The target is a DUF3343 domain-containing protein from Eubacteriales, possibly a single domain of a longer chain. Its binding site combines a helix face with neighbouring strands and loops.

Target sequence: MAEETHTRRNFLRRDRENRCFMTFPNTTEAIKMEACCHAAGLPGRLVPVPGEITAGCGLAWMAERSWREEMEKLAENSRVIYEAVYEN

Starting binder, an 89-residue minibinder: MNFDFLKGLSQETLKERVKQFINVFKKRHKRIEELKKNGKDSSYLERRFRENLEDFLEYRKHFKEKGYGFFTKEDDEFLDYLKRKYLDN

Here is the predicted structure of the unmutated complex.
């Protein structure tokens, strides 16, 4: 049987459950958000949205939930158009 | 289109984003074809895909004008196929 890494798997589950995802209508807005976050020093990264999601451009900005309000403020102040923010 | 905002991102990052979006386009094209094969309405997804594809092709043009080697021959053949299928009709 395949060997399991119990401690590592539990850590990764917790990290995934502590995330928020901002989605965008197109490539331009997704990349703008990444550039704005890098310039502002806001943690996060662009990731593919899971499953067969038909909304948005297919990439989302992912960060810890504690950053949600700052992400929204940065997007609004930088005039990045986003569709929604999801928490898991 | 104004690409000045890209200056804050490395070429490595931009190349990875190109790869990520091409993979998204593969999945969306497959989903649209699946809906059509099953007799389901695909019109909303097609409209959004057309808009996203138009936007992304401006980036392809820009990156090629800069001489960036972000696109394989296979990538270009696939993107050209999508352009003909979704935008040139």
């Amino acid at each position: 049987m395949a060997e399991e890494t119990h401690t590592r798997r539990n850590f990764l589950r917790r990290d995934r459950e502590n995330r928020c995802f901002m989605t965008f209508p197109n490539t331009t807005e997704a990349i703008k958000m990444e550039a704005c976050c890098h310039a502002a020093g806001l943690p996060g990264r662009l990731v593919p949205v899971p499953g067969e999601i038909t909304a948005g451009c297919g990439l989302a900005w992912m960060a810890e939930r504690s950053w949600r309000e700052e992400m929204e403020k940065l997007a609004e102040n930088s005039r990045v158009i986003y569709e929604a923010v999801y928490e898991n | 289109m104004n690409f000045d905002f890209l200056k804050g991102l490395s070429q490595e990052t931009l190349k990875e984003r190109v790869k990520q979006f091409i993979n998204v386009f593969k999945k969306r094209h497959k989903r649209i074809e699946e809906l059509k094969k099953n007799g389901k309405d695909s019109s909303y997804l097609e409209r959004r895909f057309r808009e996203n594809l138009e936007d992304f092709l401006e980036y392809r043009k820009h990156f090629k004008e800069k001489g960036y080697g972000f696109f394989t021959k296979e990538d270009d053949e696939f993107l050209d196929y999508l352009k003909r299928k979704y935008l040139d009709n």

Every structure and effect described here came from prediction, and binding was never measured.

The binder initially rested Phe5 and Leu9, both in a loop, against the target helix around Ile31 and Ala35. Its first helix supplied Arg17, Phe21 and Arg28, and its second Arg48, Asp55 and Tyr59. Each design was built on, and compared with, the best so far, called the incumbent.

## Design 1

R28I, R31K and N52D had a strongly negative predicted effect. Binder Arg28 had hydrogen-bonded to the backbone of target Ala55 and Gly56, which an isoleucine side chain cannot do. Binder Asn52 had touched target Cys57, while Arg31 had no steady partner. No reliable pose emerged, leaving the cause uncertain.

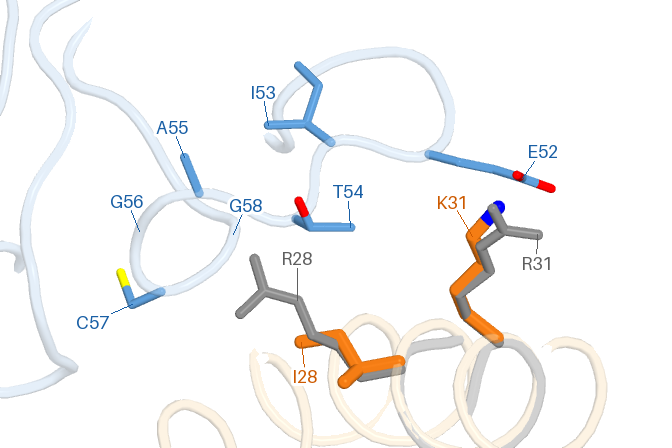
R28I and R31K overlaid on the earlier pose near target Thr54 to Cys57, with old side chains gray, new ones orange and target residues blue. Throughout, dashed lines are the polar contacts of just the one model drawn; a bond that most other predictions lack is treated as absent in the text.

## Design 2

With F5L, L6I and R48K, the modelled interaction became much weaker, and the binder could not be placed confidently. Its Phe5 had covered target Ile31 and Lys32, Leu6 had grazed Ile31, and Arg48 had formed a salt bridge with target Glu83. Even conservative edits alter shape and reach, which may have mattered here.

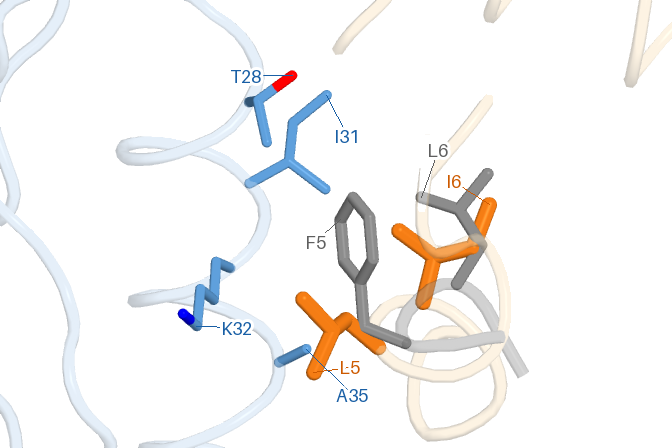
F5L and L6I beside target Ile31 and Lys32.

## Design 3

R17E, R28K and F56W were predicted to have a large negative effect, with no dependable pose. The first edit put an acid where binder Arg17 had paired with target Glu34, plausibly turning attraction into repulsion. However, the edits at Arg28 and the peripheral Phe56 could also have contributed.

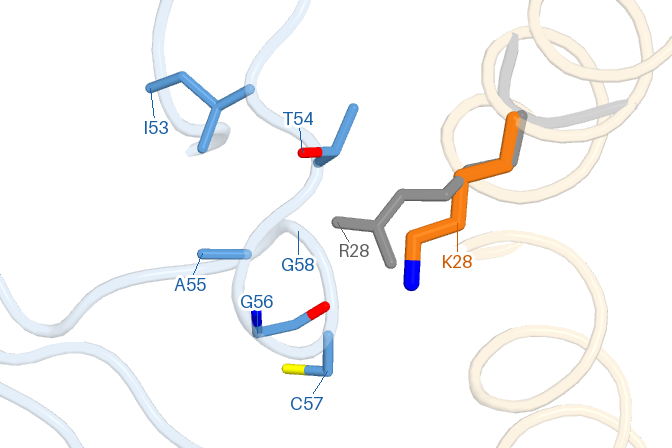
R28K overlaid on the earlier pose near target Thr54 to Cys57.

## Design 4

M1S, Q20R and D55Y weakened the modelled interaction greatly and left its geometry unresolved. Binder Asp55 had hydrogen-bonded to the backbone of target Thr27 and Thr28, a role probably ill suited to a bulky, neutral ring. Binder Gln20 had lain against target Leu59, and Met1 was marginal.

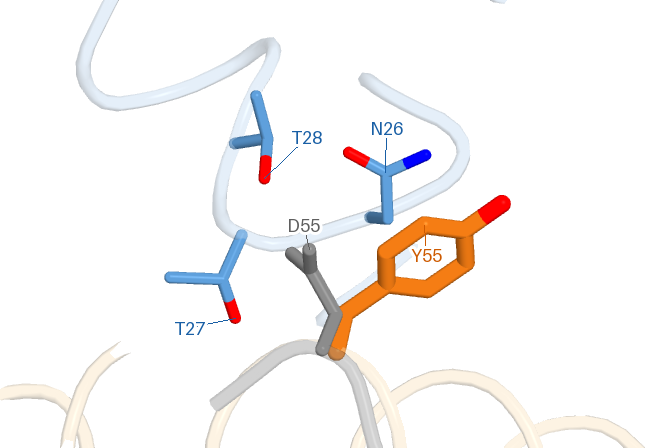
D55Y beside target Asn26, Thr27 and Thr28.

## Design 5

For L6P, R17S and Y59I, the predicted effect was sharply negative. Binder Ser17 replaced the salt bridge to target Glu34 with a hydrogen bond, and Pro6 made no steady contact. Binder Ile59 reached target Ile31 but lacked tyrosine's hydrogen bond to Thr28. The polar losses apparently outweighed the added packing.

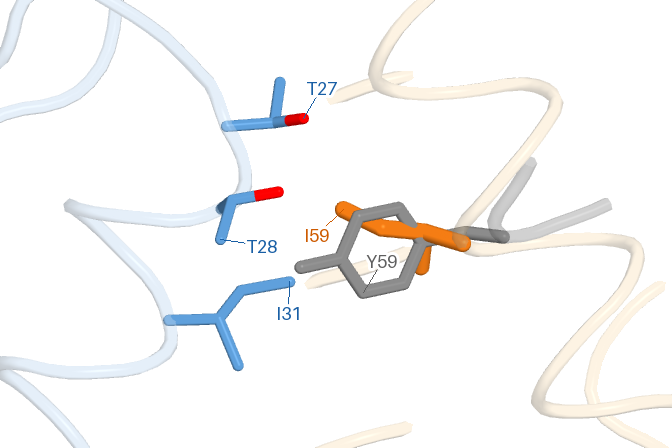
Y59I beside target Thr27, Thr28 and Ile31.

## Design 6

The modelled interaction was far weaker after F5Y and N52Q. Binder Tyr5 kept phenylalanine's contacts and added target Thr28, while Gln52 still touched target Cys57. Binder Arg28 lost its bond to the target's Ala55 backbone, but these modest shifts did not explain so large a decline.

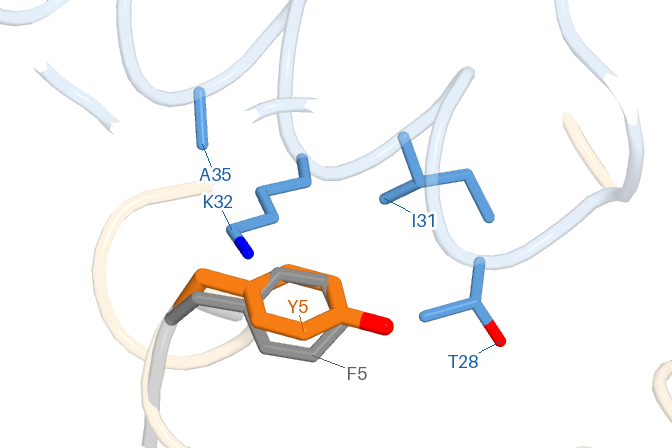
F5Y beside target Thr28, Ile31 and Lys32.

## Design 7

Combining F5Y, L9F and R48H gave a markedly negative predicted effect and no trustworthy pose. Both binder loop residues facing the target helix grew, and the shorter, mostly neutral histidine was unlikely to preserve the salt bridge to target Glu83. These influences could not be separated.

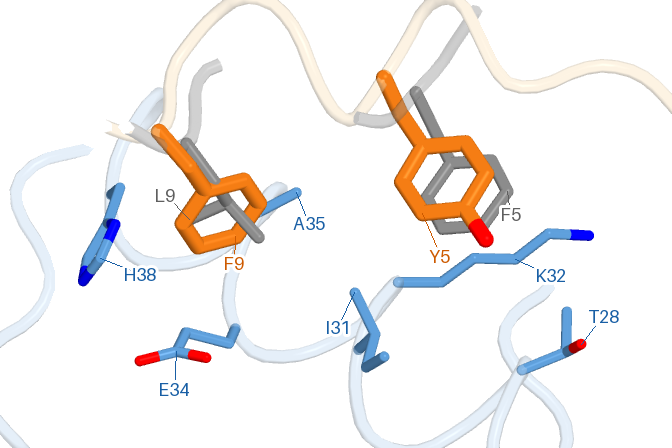
L9F and F5Y beside target Ile31, Lys32, Glu34 and Ala35.

## Design 8

L6F and Y59R made the modelled interaction much weaker. Binder Arg59 retained the hydrogen bond to target Thr28 but exchanged packing on Thr27 for Ile31. Binder Phe6 also settled against target Ile31 as Phe5 lost that contact, suggesting that the two rings competed.

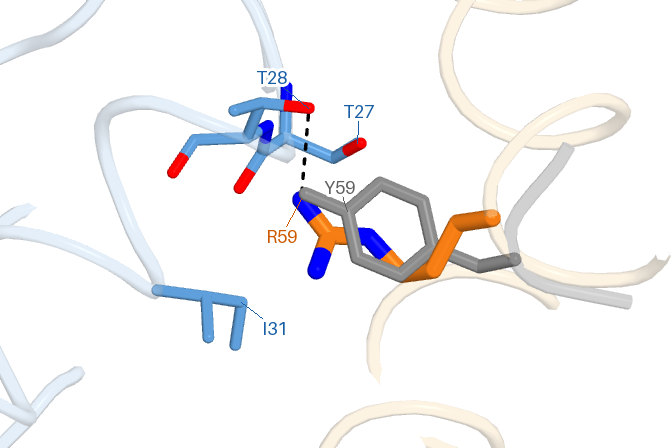
Y59R beside target Thr27, Thr28 and Ile31.

## Design 9

A large negative effect was predicted for F5V and Q20L. Binder Val5 still touched target Ile31 and Lys32, and Leu20 added Pro48 to its contact with Leu59. However, binder Leu9 left target Ala35 and His38, and Phe21 left Cys57. The local gain may have cost fit elsewhere.

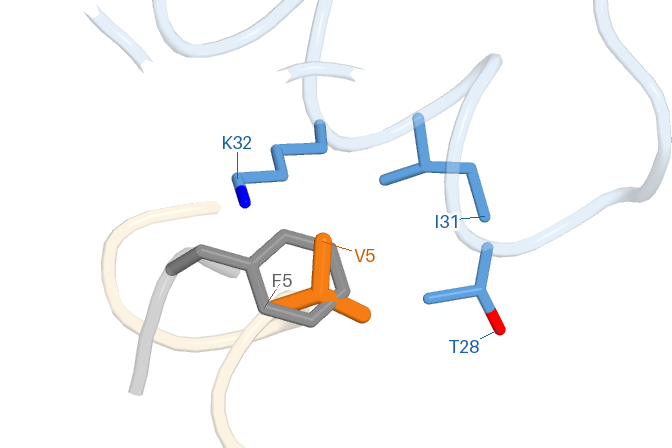
F5V beside target Ile31 and Lys32.

## Design 10

With G8A, N52L and D55H, the modelled interaction weakened drastically, and no convincing pose remained. Binder Gly8 had only brushed target His38. The other edits removed an amide beside target Cys57 and the carboxylate that bonded to Thr27 and Thr28, perhaps the costlier loss.

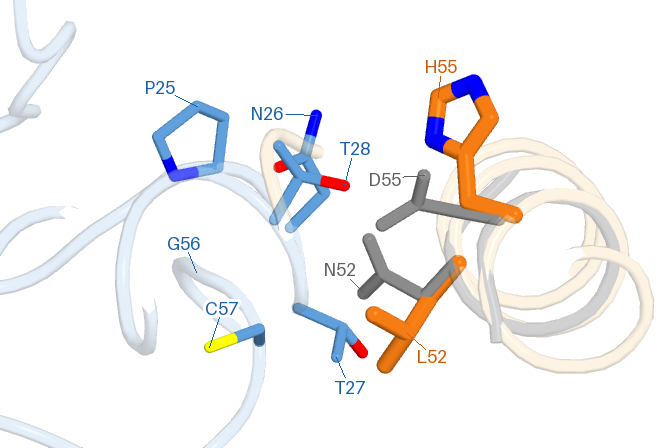
N52L and D55H overlaid on the earlier pose near target Asn26, Thr27, Thr28 and Cys57.

## Design 11

R31Q and D55E had a positive predicted effect, making this the incumbent. Binder Glu55 kept aspartate's hydrogen bonds and added packing and a side-chain bond with target Thr27. The longer acid probably fitted better, although R31Q, which made no steady contact, came with it. The gain occurred despite binder Arg28 losing its bonds to the target backbone.

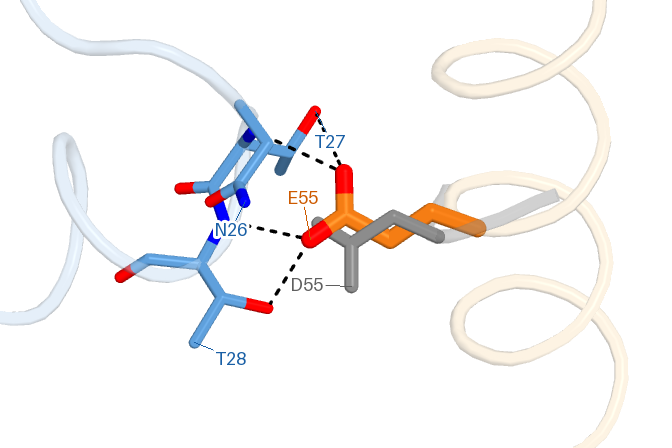
D55E beside target Asn26, Thr27 and Thr28.

## Design 12

The modelled interaction got stronger with V24A, H29A and T72D, and all three were carried forward. Binder Ala24 kept valine's contact with target Gly58 but gave up Leu59, while positions 29 and 72 had no steady partners. Binder Arg28 regained its bond to the target's Gly56 backbone, and Asn52 reached target Asn26. The smaller side chain may have allowed a closer approach.

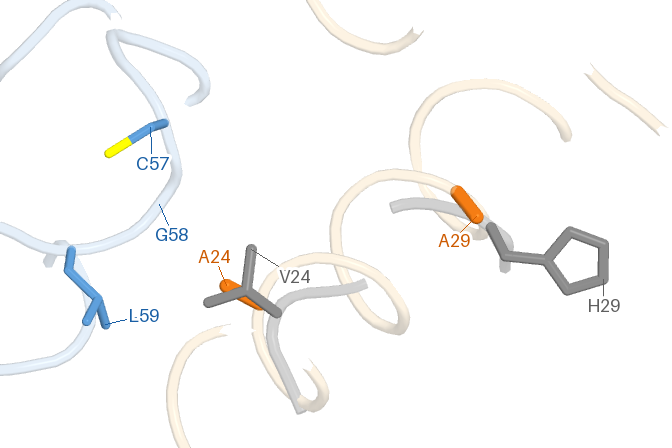
V24A and H29A near target Cys57, Gly58 and Leu59.

## Design 13

L9V, F21Y and R28A produced a heavily negative predicted effect, without a credible pose. Binder Phe21 had nestled among target Thr27, Ile31, Cys57 and Leu59, largely nonpolar surroundings where a hydroxyl might fit poorly. The other edits trimmed the binder's Leu9 and removed Arg28's hydrogen-bonding group.

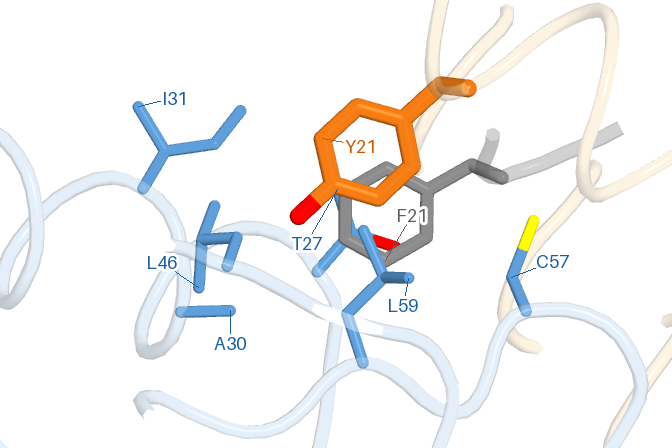
F21Y among target Thr27, Ile31, Cys57 and Leu59.

## Design 14

R17K, F21M and F56N left the modelled interaction far weaker and the binder's placement uncertain. Lysine kept the charge facing target Glu34 but lacked arginine's forked end, and methionine offered the nonpolar patch no flat ring. Either could have mattered, as could losing binder Phe56, though it had scarcely met the target.

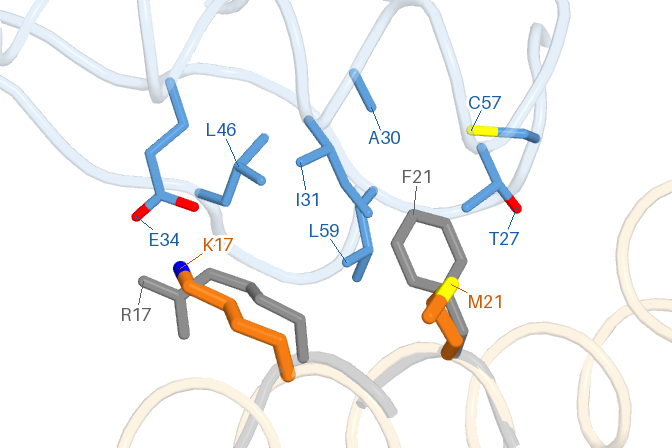
F21M and R17K overlaid on the earlier pose near target Ile31, Glu34 and Leu59.

## Design 15

The predicted effect of L9R and T13R was strongly negative. Binder Leu9 had rested on target Glu34, Ala35 and His38, whereas Arg9 held no steady contact. Binder Arg13 only skimmed the target, and Phe21 lost target Cys57. Positive charge near Glu34 seemed a poor substitute for hydrophobic packing.

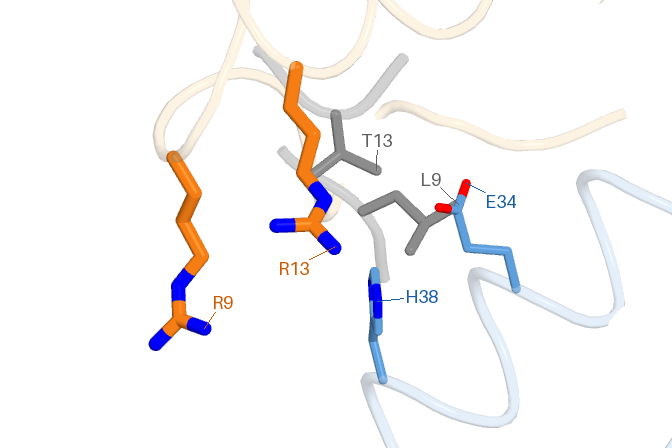
L9R and T13R near target Glu34 and His38, with the old binder overlaid on the new pose.

## Design 16

L9F, Q31R and K83R strengthened the modelled interaction, giving a new incumbent. Binder Phe9 kept target Glu34 and Ala35 and traded His38 for the hydrophobic Ile31. Binder Arg28 shifted from target Thr54 to Cys57, while Arg83 and the restored Arg31 had no steady partners. L9F was the likeliest contributor, which suggested that its companions had caused the decline in design 7.

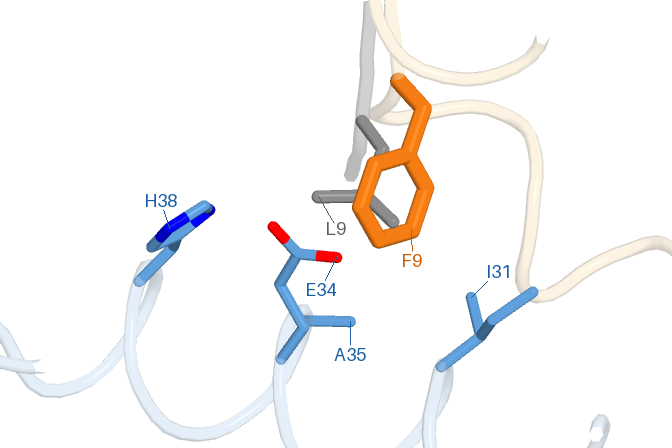
L9F beside target Ile31, Glu34, Ala35 and His38.

## Design 17

For N52L and E55R, the predicted effect was severely negative, and no reliable pose was found. Binder Asn52 had hydrogen-bonded to the backbone of target Pro25, which leucine's side chain cannot do. Arginine replaced the acid that bonded to target Thr27 and Thr28, probably presenting donors where acceptors were needed.

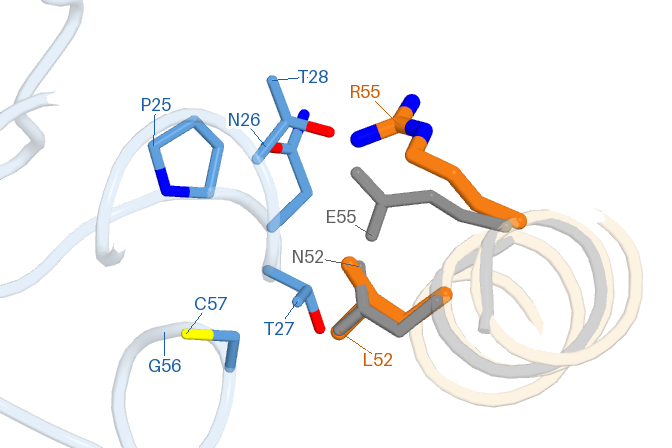
E55R and N52L overlaid on the earlier pose near target Pro25, Thr27 and Thr28.

## What the predictions favored

Design 16 was the best overall, carrying L9F, V24A, H29A, D55E, T72D and K83R. Its modelled interaction was far stronger than the starting binder's, and its interface was confidently predicted.

Final sequence: MNFDFLKGFSQETLKERVKQFINAFKKRAKRIEELKKNGKDSSYLERRFRENLEEFLEYRKHFKEKGYGFFDKEDDEFLDYLRRKYLDN

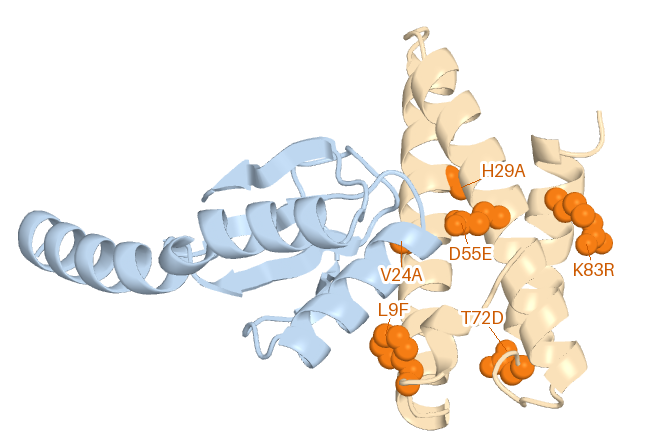
The final complex, with the target pale blue, the binder pale orange and side chains that differ from the start as orange spheres.

Because edits always came in groups, each preference was an inference. The predictions favored phenylalanines at binder positions 5, 9 and 21 around target Ile31, and a small residue at 24 opposite target Gly58. At binder position 55 they favored an acid, preferably glutamate, bonding to target Thr27 and Thr28 alongside binder Tyr59.

Around this core, they favored binder Arg17 and Arg48 pairing with target Glu34 and Glu83, and binder Gln20, Arg28 and Asn52 bonding to the target backbone at Leu46, Cys57 and Pro25, respectively. They argued against rings or positive charge at binder position 55, charge at 9, substitutes for Phe5 or Phe21, and replacing the three interface arginines, even with lysine.